# Designing a minibinder against a Myb-like domain-containing protein from Bacillaceae

Target sequence: MDKGVEKKRKWTEEEESILSDIVLTFSNDGKTQREAFEKAAHTIGRTPGACSFRWNNKLKKAFGTAGEEMTSLNLPTLADCISFLETFTKDEELAVENVMLKEKQDELKKKLDKAEAAFVALKKKYKELLLQIDTLDTSLQP

Starting minibinder: SREEEVYEMYYDLQGADSLEEWGERLERIMESPIAVDTLSVALSQLQDAYDDSDDPEEIAILKAQLAMVIEALAAVAS

The predicted pose of the binder on its target:
Amino acid sequence: MDKGVEKKRKWTEEEESILSDIVLTFSNDGKTQREAFEKAAHTIGRTPGACSFRWNNKLKKAFGTAGEEMTSLNLPTLADCISFLETFTKDEELAVENVMLKEKQDELKKKLDKAEAAFVALKKKYKELLLQIDTLDTSLQP
Amino acid sequence: SREEEVYEMYYDLQGADSLEEWGERLERIMESPIAVDTLSVALSQLQDAYDDSDDPEEIAILKAQLAMVIEALAAVAS
Repeated sequence: MDKGVEKKRKWTEEEESILSDIVLTFSNDGKTQREAFEKAAHTIGRTPGACSFRWNNKLKKAFGTAGEEMTSLNLPTLADCISFLETFTKDEELAVENVMLKEKQDELKKKLDKAEAAFVALKKKYKELLLQIDTLDTSLQP
Repeated sequence: SREEEVYEMYYDLQGADSLEEWGERLERIMESPIAVDTLSVALSQLQDAYDDSDDPEEIAILKAQLAMVIEALAAVAS
């Protein structure tokens, strides 16, 4: 059962606390960031990509770089990102969307192929069971 | 291992403190012998983050990053 198509949901404080704790604990233990985000994703029920983005773009700030002459005035804002995206033509926007859709299509095809292989294997096992039953019936007849 | 190196490079990219620094790190990734693998991981993980978020500010950042990754993949593959 895959609920991934409806993943638009707010991060709760509990989820953010769990993510932060895992990332910091794994870092202190000398484990990789990959291990941390995969563990967090499994624990929270999100993806490693969602966890890493949330950590790096929101939660990590709580532990602060010294932003010495950090020109926080130069940090990208929503307006800066919107302005950047508005420089795209409609054709460029469609091209980005096409690549994202193609990647999803390829991923779904791989999942379908795996499911089909599992179904074929199950059908083969079922046929083998039926043959065993038929062989038993035959051997019981004089 | 190569897979560990790919993920390490991707998570280093994600640690950038600004979109400007993020873009500079992306350019260095494009020069790496593992660029295609790293950019492919970036595409997948950023797409997952994009699908997960309902925050307009995060979505705007993710769209910009996705556009840059896609352009980088096209450039490296050519």

All structures and effects on binding described here are computed, not measured.

## Q14→D and L66→F

Q: What do Q14→D in the binder's helix 1 and L66→F in its helix 4 do?

A: Predicted affinity falls, so the starting design remains the current lead. Binder Q14 only grazes target F53 and N56, while L66 rests against target M100. The added charge or the bulkier ring could be responsible, but the mutant cannot be placed reliably on the target, leaving its contacts unknown.

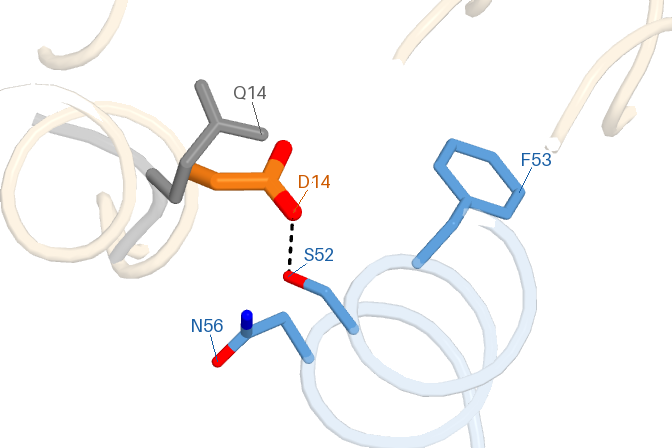
Q14→D near target S52, F53 and N56, with the old side chain gray, the new one orange and target residues blue. Only one of the repeated predictions is pictured each time, with dashes for its possible hydrogen bonds; the text goes by what most predictions agree on, which may be fewer bonds.

## Y11→K and D48→Q

Q: How does the binder fare with Y11→K in helix 1 and D48→Q in helix 3?

A: The calculation strongly disfavors the pair. Binder Y11 lies against target Q33, R34, F37 and S52, and D48 against target T47. No dependable model of the complex emerges, but lysine plausibly suits this site poorly, removing a broad aromatic surface and bringing positive charge near R34.

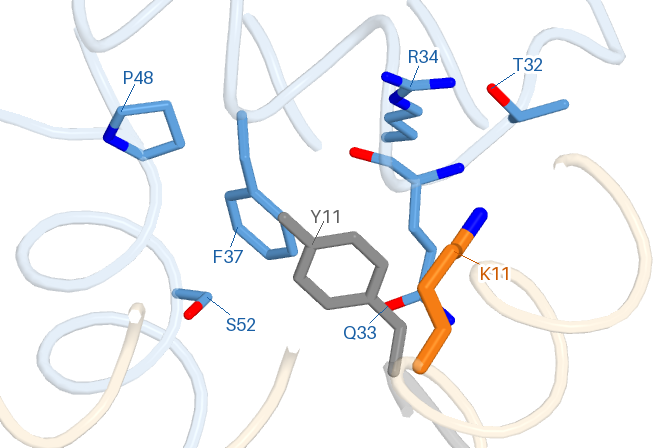
Y11→K, overlaid on the earlier pose, with target Q33, R34, F37 and S52.

## E58→Y and Q65→D

Q: What follows from E58→Y and Q65→D, both in helix 4?

A: Predicted affinity drops sharply. Binder E58 touches target F53 and forms a salt bridge with target R54, a charge pairing that tyrosine cannot make. Q65 only brushes F53, and aspartate may put charge near that nonpolar ring. Either could hurt, and the mutant's position is unresolved.

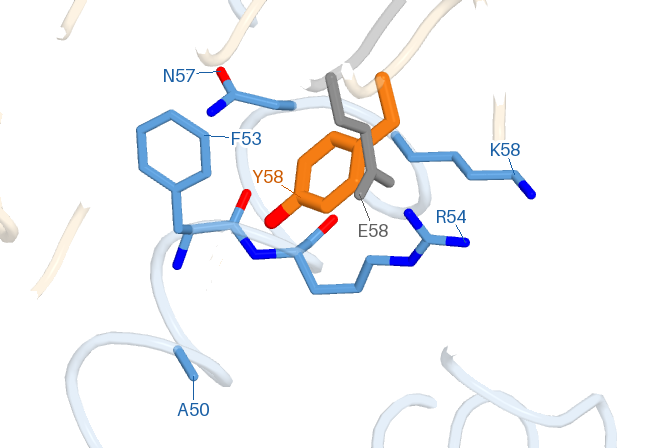
E58→Y with target F53, R54 and K58.

## D17→S and D52→V

Q: How do D17→S, in the loop after helix 1, and D52→V in helix 3 affect the design?

A: They are heavily disfavored by the calculation. Binder D17 forms a salt bridge with target K60. D52 forms another with target R46, hydrogen-bonds to W11 and touches A50. The mutant has no trustworthy placement, and losing both carboxylates is a likely reason.

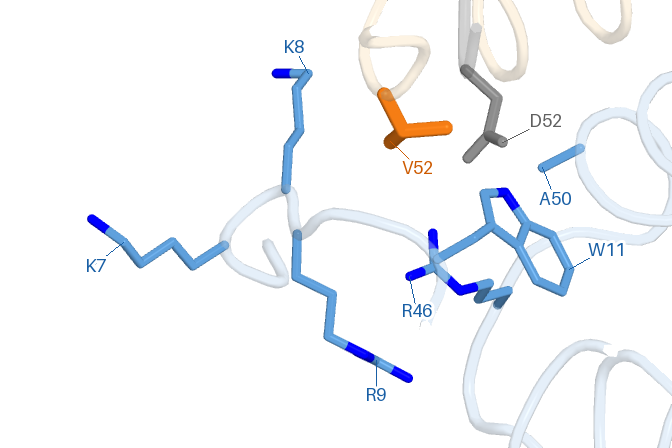
D52→V with target W11, R46 and A50.

## S53→W and M68→F

Q: What happens with S53→W, in the loop after helix 3, and M68→F in helix 4?

A: A large fall in predicted affinity follows. Binder S53 hydrogen-bonds through its backbone to target K8, and M68 lightly touches target F84. Tryptophan keeps the backbone groups, but its bulk might displace the loop. The new binding geometry is too uncertain to test that idea.

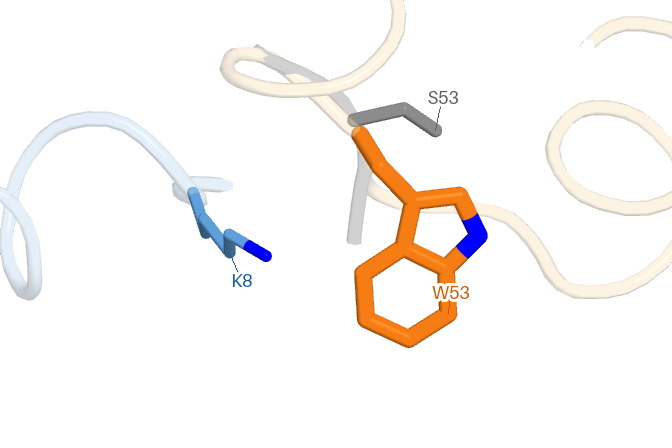
S53→W beside target K8.

## G15→W and D52→L

Q: What is the effect of G15→W in helix 1 with D52→L in helix 3?

A: Predicted affinity falls steeply. Binder G15 makes a backbone hydrogen bond to target K60, an approach that tryptophan might obstruct. Leucine at 52, like valine, cannot reproduce the polar bonds to target W11 and R46. Both explanations are inferences, as the complex is not modelled reliably.

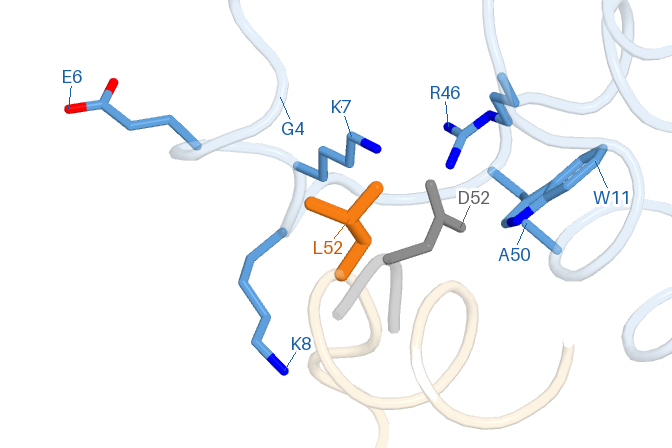
D52→L, overlaid on the earlier pose, with target W11, R46 and A50.

## P56→I and I70→V

Q: How does helix 4 respond to P56→I and I70→V?

A: The calculation disfavors this mutant and leaves its placement uncertain. Binder P56 has no lasting target contact, although proline can help define the start of a helix. I70 sits against target V96 and V99, where valine would offer one carbon less for hydrophobic packing.

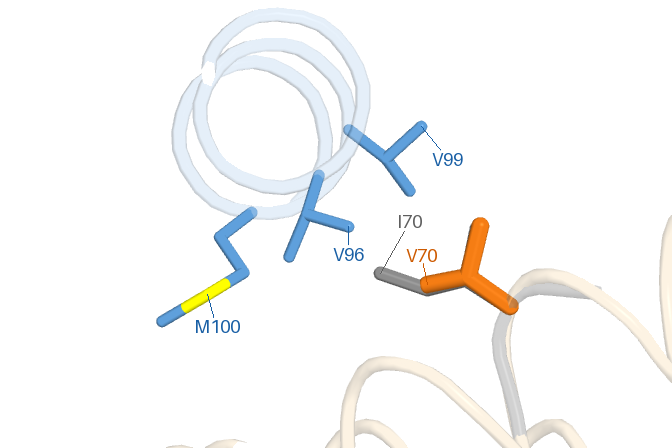
I70→V, overlaid on the earlier pose, with target V96, V99 and M100.

## L62→A and I70→V

Q: What if I70→V is paired with L62→A, also in helix 4?

A: Predicted affinity falls. The binder shifts, and A62 still touches target F53 as leucine did, but V70 loses steady contact with the target. Binder L46 gains contact with target F53, and E58 with target R54. These gains apparently do not make up for trimming two hydrophobic side chains.

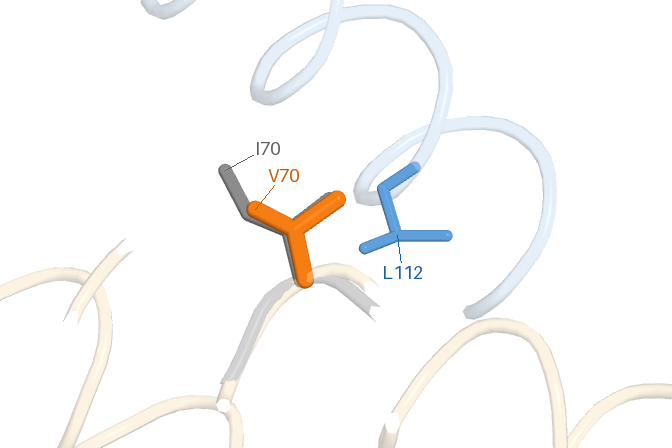
I70→V near target L112, with the old binder overlaid on the new pose.

## Q47→Y and D48→S

Q: What comes of the adjacent helix 3 replacements Q47→Y and D48→S?

A: The mutant is strongly disfavored by the calculation. Binder Q47 hydrogen-bonds to the backbone of target M100 and lies against M100 and K104, while D48 touches target T47. Tyrosine may not fit where the slimmer amide does, and serine removes a charge. No credible arrangement emerges to distinguish these effects.

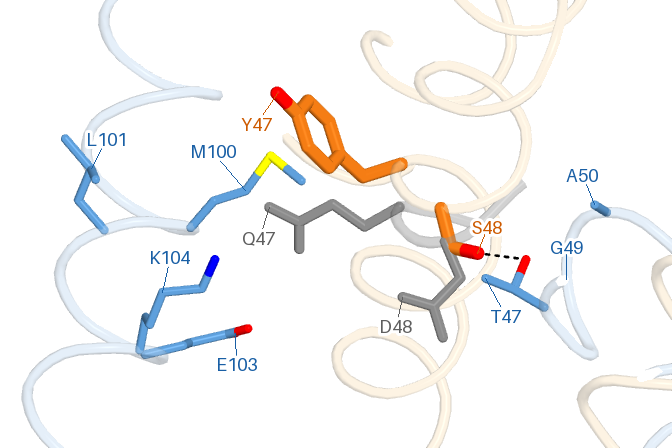
Q47→Y and D48→S with target T47, M100 and K104.

## D54→T and E58→D

Q: How do D54→T, in the loop after helix 3, and E58→D in helix 4 fare?

A: Predicted affinity rises, and this mutant becomes the current lead, carrying both replacements forward. Binder T54 touches target K8, whereas D54 touched K10. D58 keeps the contact with target F53 and the salt bridge to R54, and adds a bridge to K58.

As the binder shifts, its D55 and E57 also pair with target K58. Its Q45 gains a hydrogen bond to the backbone of target G49, while Y50 loses its backbone bond to target K8. Better charge pairing around K58 is a plausible explanation, though neither replacement is tested alone.

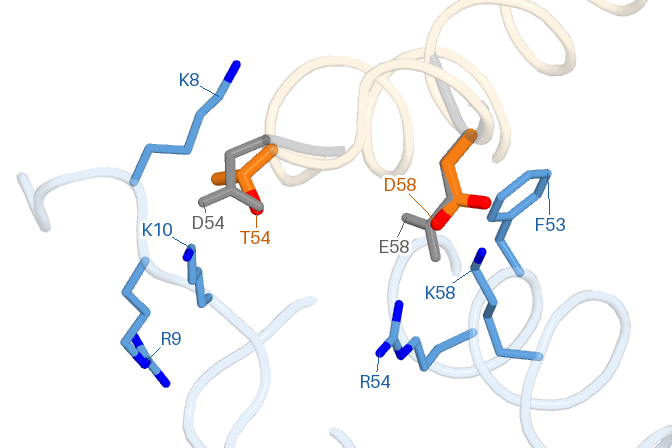
E58→D and D54→T with target K8, K10, F53, R54 and K58, the old binder overlaid on the new pose.

## D48→L and L66→V

Q: What do D48→L in helix 3 and L66→V in helix 4 do to the current lead?

A: Predicted affinity is much lower, and the complex is poorly defined. Binder L66 has no steady target contact in the current lead, whereas D48 touches target T47. Glutamine, serine and leucine at 48 all accompany large losses, which suggests that aspartate matters, though each comes with another replacement.

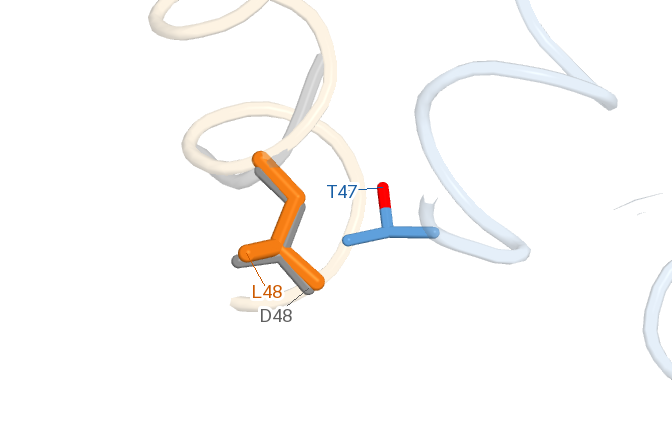
D48→L, overlaid on the earlier pose, beside target T47.

## L66→A and E71→W

Q: What is the result of L66→A and E71→W in helix 4?

A: The pair is disfavored by the calculation. Neither original residue contacts the target steadily, nor does A66. In a shifted pose, binder W71 reaches target F88 and E92, and D17 regains its salt bridge to target K60. These added contacts do not explain the loss.

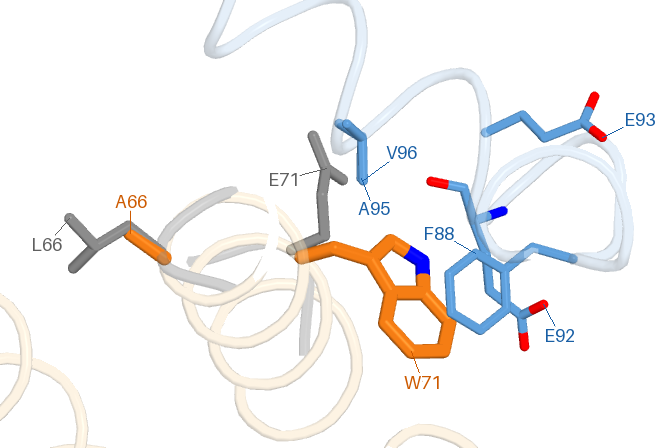
E71→W and L66→A near target F88 and E92, with the old binder overlaid on the new pose.

## Y11→R and D58→A

Q: How does the design take Y11→R in helix 1 and D58→A in helix 4?

A: Predicted affinity plunges, with no reliable placement on the target. Arginine, like lysine, would put positive charge near target R34 and remove the ring that meets F37. Alanine cannot keep binder D58's salt bridges to target R54 and K58. Either loss could account for the result.

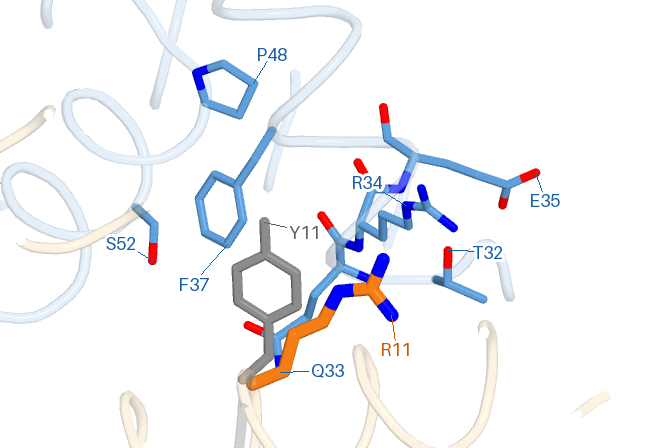
Y11→R, overlaid on the earlier pose, with target Q33, R34, F37 and S52.

## E27→L and Q45→H

Q: What changes with E27→L in helix 2 and Q45→H in helix 3?

A: The calculation favors this mutant, which becomes the current lead with both replacements. Binder E27 has no steady target contact, while L27 just reaches target F88. H45 stays against target G49 but lacks glutamine's hydrogen bond to that backbone. The pose moves, bringing binder L43 against target Y126 and I70 against target L122. The extra hydrophobic contact may outweigh the lost bond.

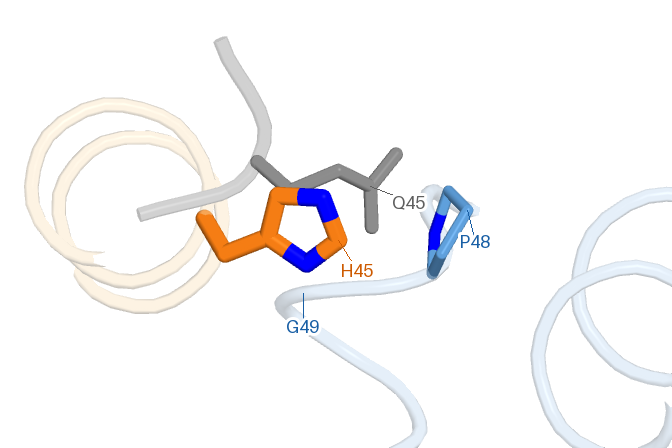
Q45→H beside target P48 and G49.

## A49→N and Y50→H

Q: What do A49→N and Y50→H bring about in helix 3?

A: They are sharply disfavored by the calculation. Binder A49 sits against the ring of target F53, and Y50 only skims target K8. A larger, polar asparagine may fit poorly against that ring, but the complex is too uncertain to confirm this or to exclude an effect of histidine.

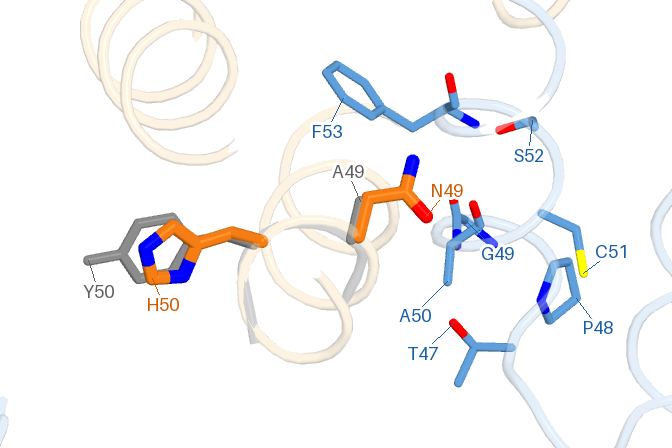
A49→N and Y50→H, overlaid on the earlier pose, near target G49, A50 and F53.

## L19→M and A60→E

Q: What is the outcome of L19→M in helix 2 and A60→E in helix 4?

A: Predicted affinity rises, and both replacements pass into the current lead. Binder L19 touches only target P76, while the longer, flexible M19 also reaches M70 and N74. Position 60 stays peripheral, trading a glancing contact with target L78 for one with L75.

The binder repositions so that its L27 meets target F84, E57 meets T71 and I61 meets M70, while L43 leaves target Y126. Broader packing around the target's M70 loop probably helps, although methionine cannot be credited alone.

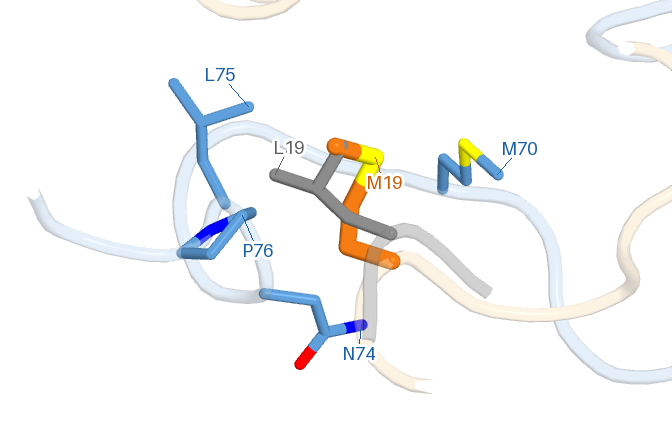
L19→M with target M70, N74 and P76, the old binder overlaid on the new pose.

## S40→R and A67→V

Q: How does the current lead respond to S40→R in helix 3 and A67→V in helix 4?

A: Predicted affinity declines. Neither position holds a steady target contact before or after. Elsewhere, binder L27 loses target F84, E57 loses T71 and I70 loses F119, suggesting that the larger side chains disturb the fit indirectly.

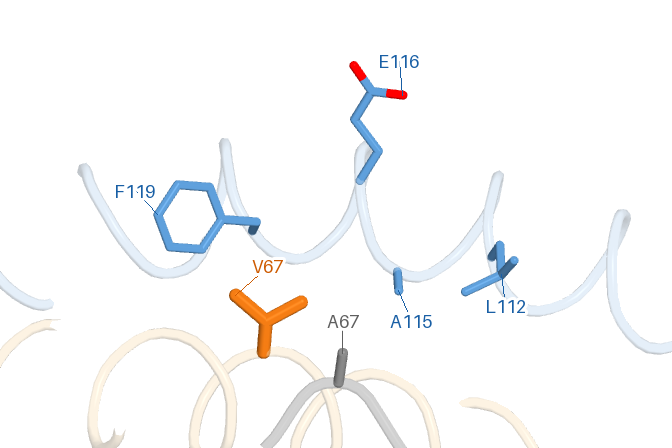
A67→V near target L112, A115 and F119.

## E24→V and A49→S

Q: What results from E24→V in helix 2 and A49→S in helix 3?

A: The calculation disfavors the pair, so the current lead stands. Binder V24 meets target F84, where glutamate had no steady contact, and L27 moves from F84 to target C81 and I82. S49 keeps alanine's contact with target F53 and adds a hydrogen bond to the backbone of G49, while binder T54 gains target R9. However, D58 loses its salt bridge to target R54, which may outweigh these gains.

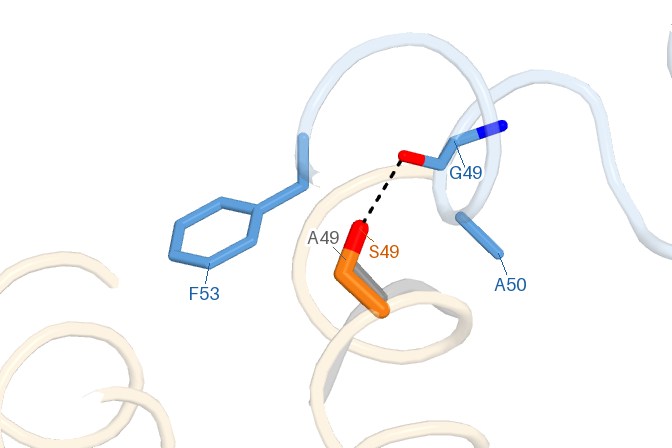
A49→S with target G49, A50 and F53.

## The final design

The best design overall carries L19→M, E27→L, Q45→H, D54→T, E58→D and A60→E. The calculation favors it over the start by a wide margin and models its interface with confidence.

Final sequence: SREEEVYEMYYDLQGADSMEEWGERLLRIMESPIAVDTLSVALSHLQDAYDDSTDPEDIEILKAQLAMVIEALAAVAS

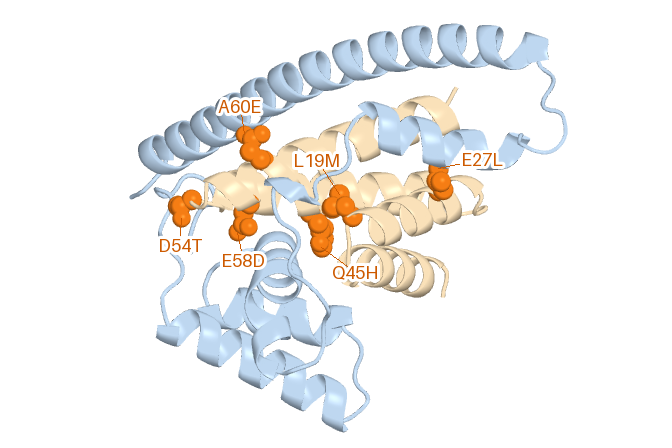
The final complex, with the target pale blue, the binder pale orange and side chains that differ from the start as orange spheres.

## What this target wants from a binder

The predictions favor acidic side chains facing the target's basic residues: binder E3 with R34, D17 with K60, D52 with R46, D55 with K58, and D58 with both R54 and K58. D52 also hydrogen-bonds to target W11, and aspartate appears preferred at binder position 48, beside target T47.

They also favor aromatic and hydrophobic packing. Binder Y11 covers target Q33, R34, F37 and S52, while a small A49 joins I61 and L62 around target F53. Binder M19, W22 and I61 meet target M70, with L27 against F84 and M68 against P76 and C81. Binder I70 ends up against target A115 and F119, though its partners change with the pose. Small residues seem to suit binder positions 15 and 53, whose backbones bond to target K60 and K8.

Since every mutant combines two replacements, the cautions are inferences. The predictions argue against positive charge at binder position 11, removing the acid at 48, 52 or 58, polar residues at 49, tryptophan at 15 or 53, and shortening I70. Added contacts alone do not guarantee a rise in predicted affinity, so check what each replacement costs elsewhere in the interface.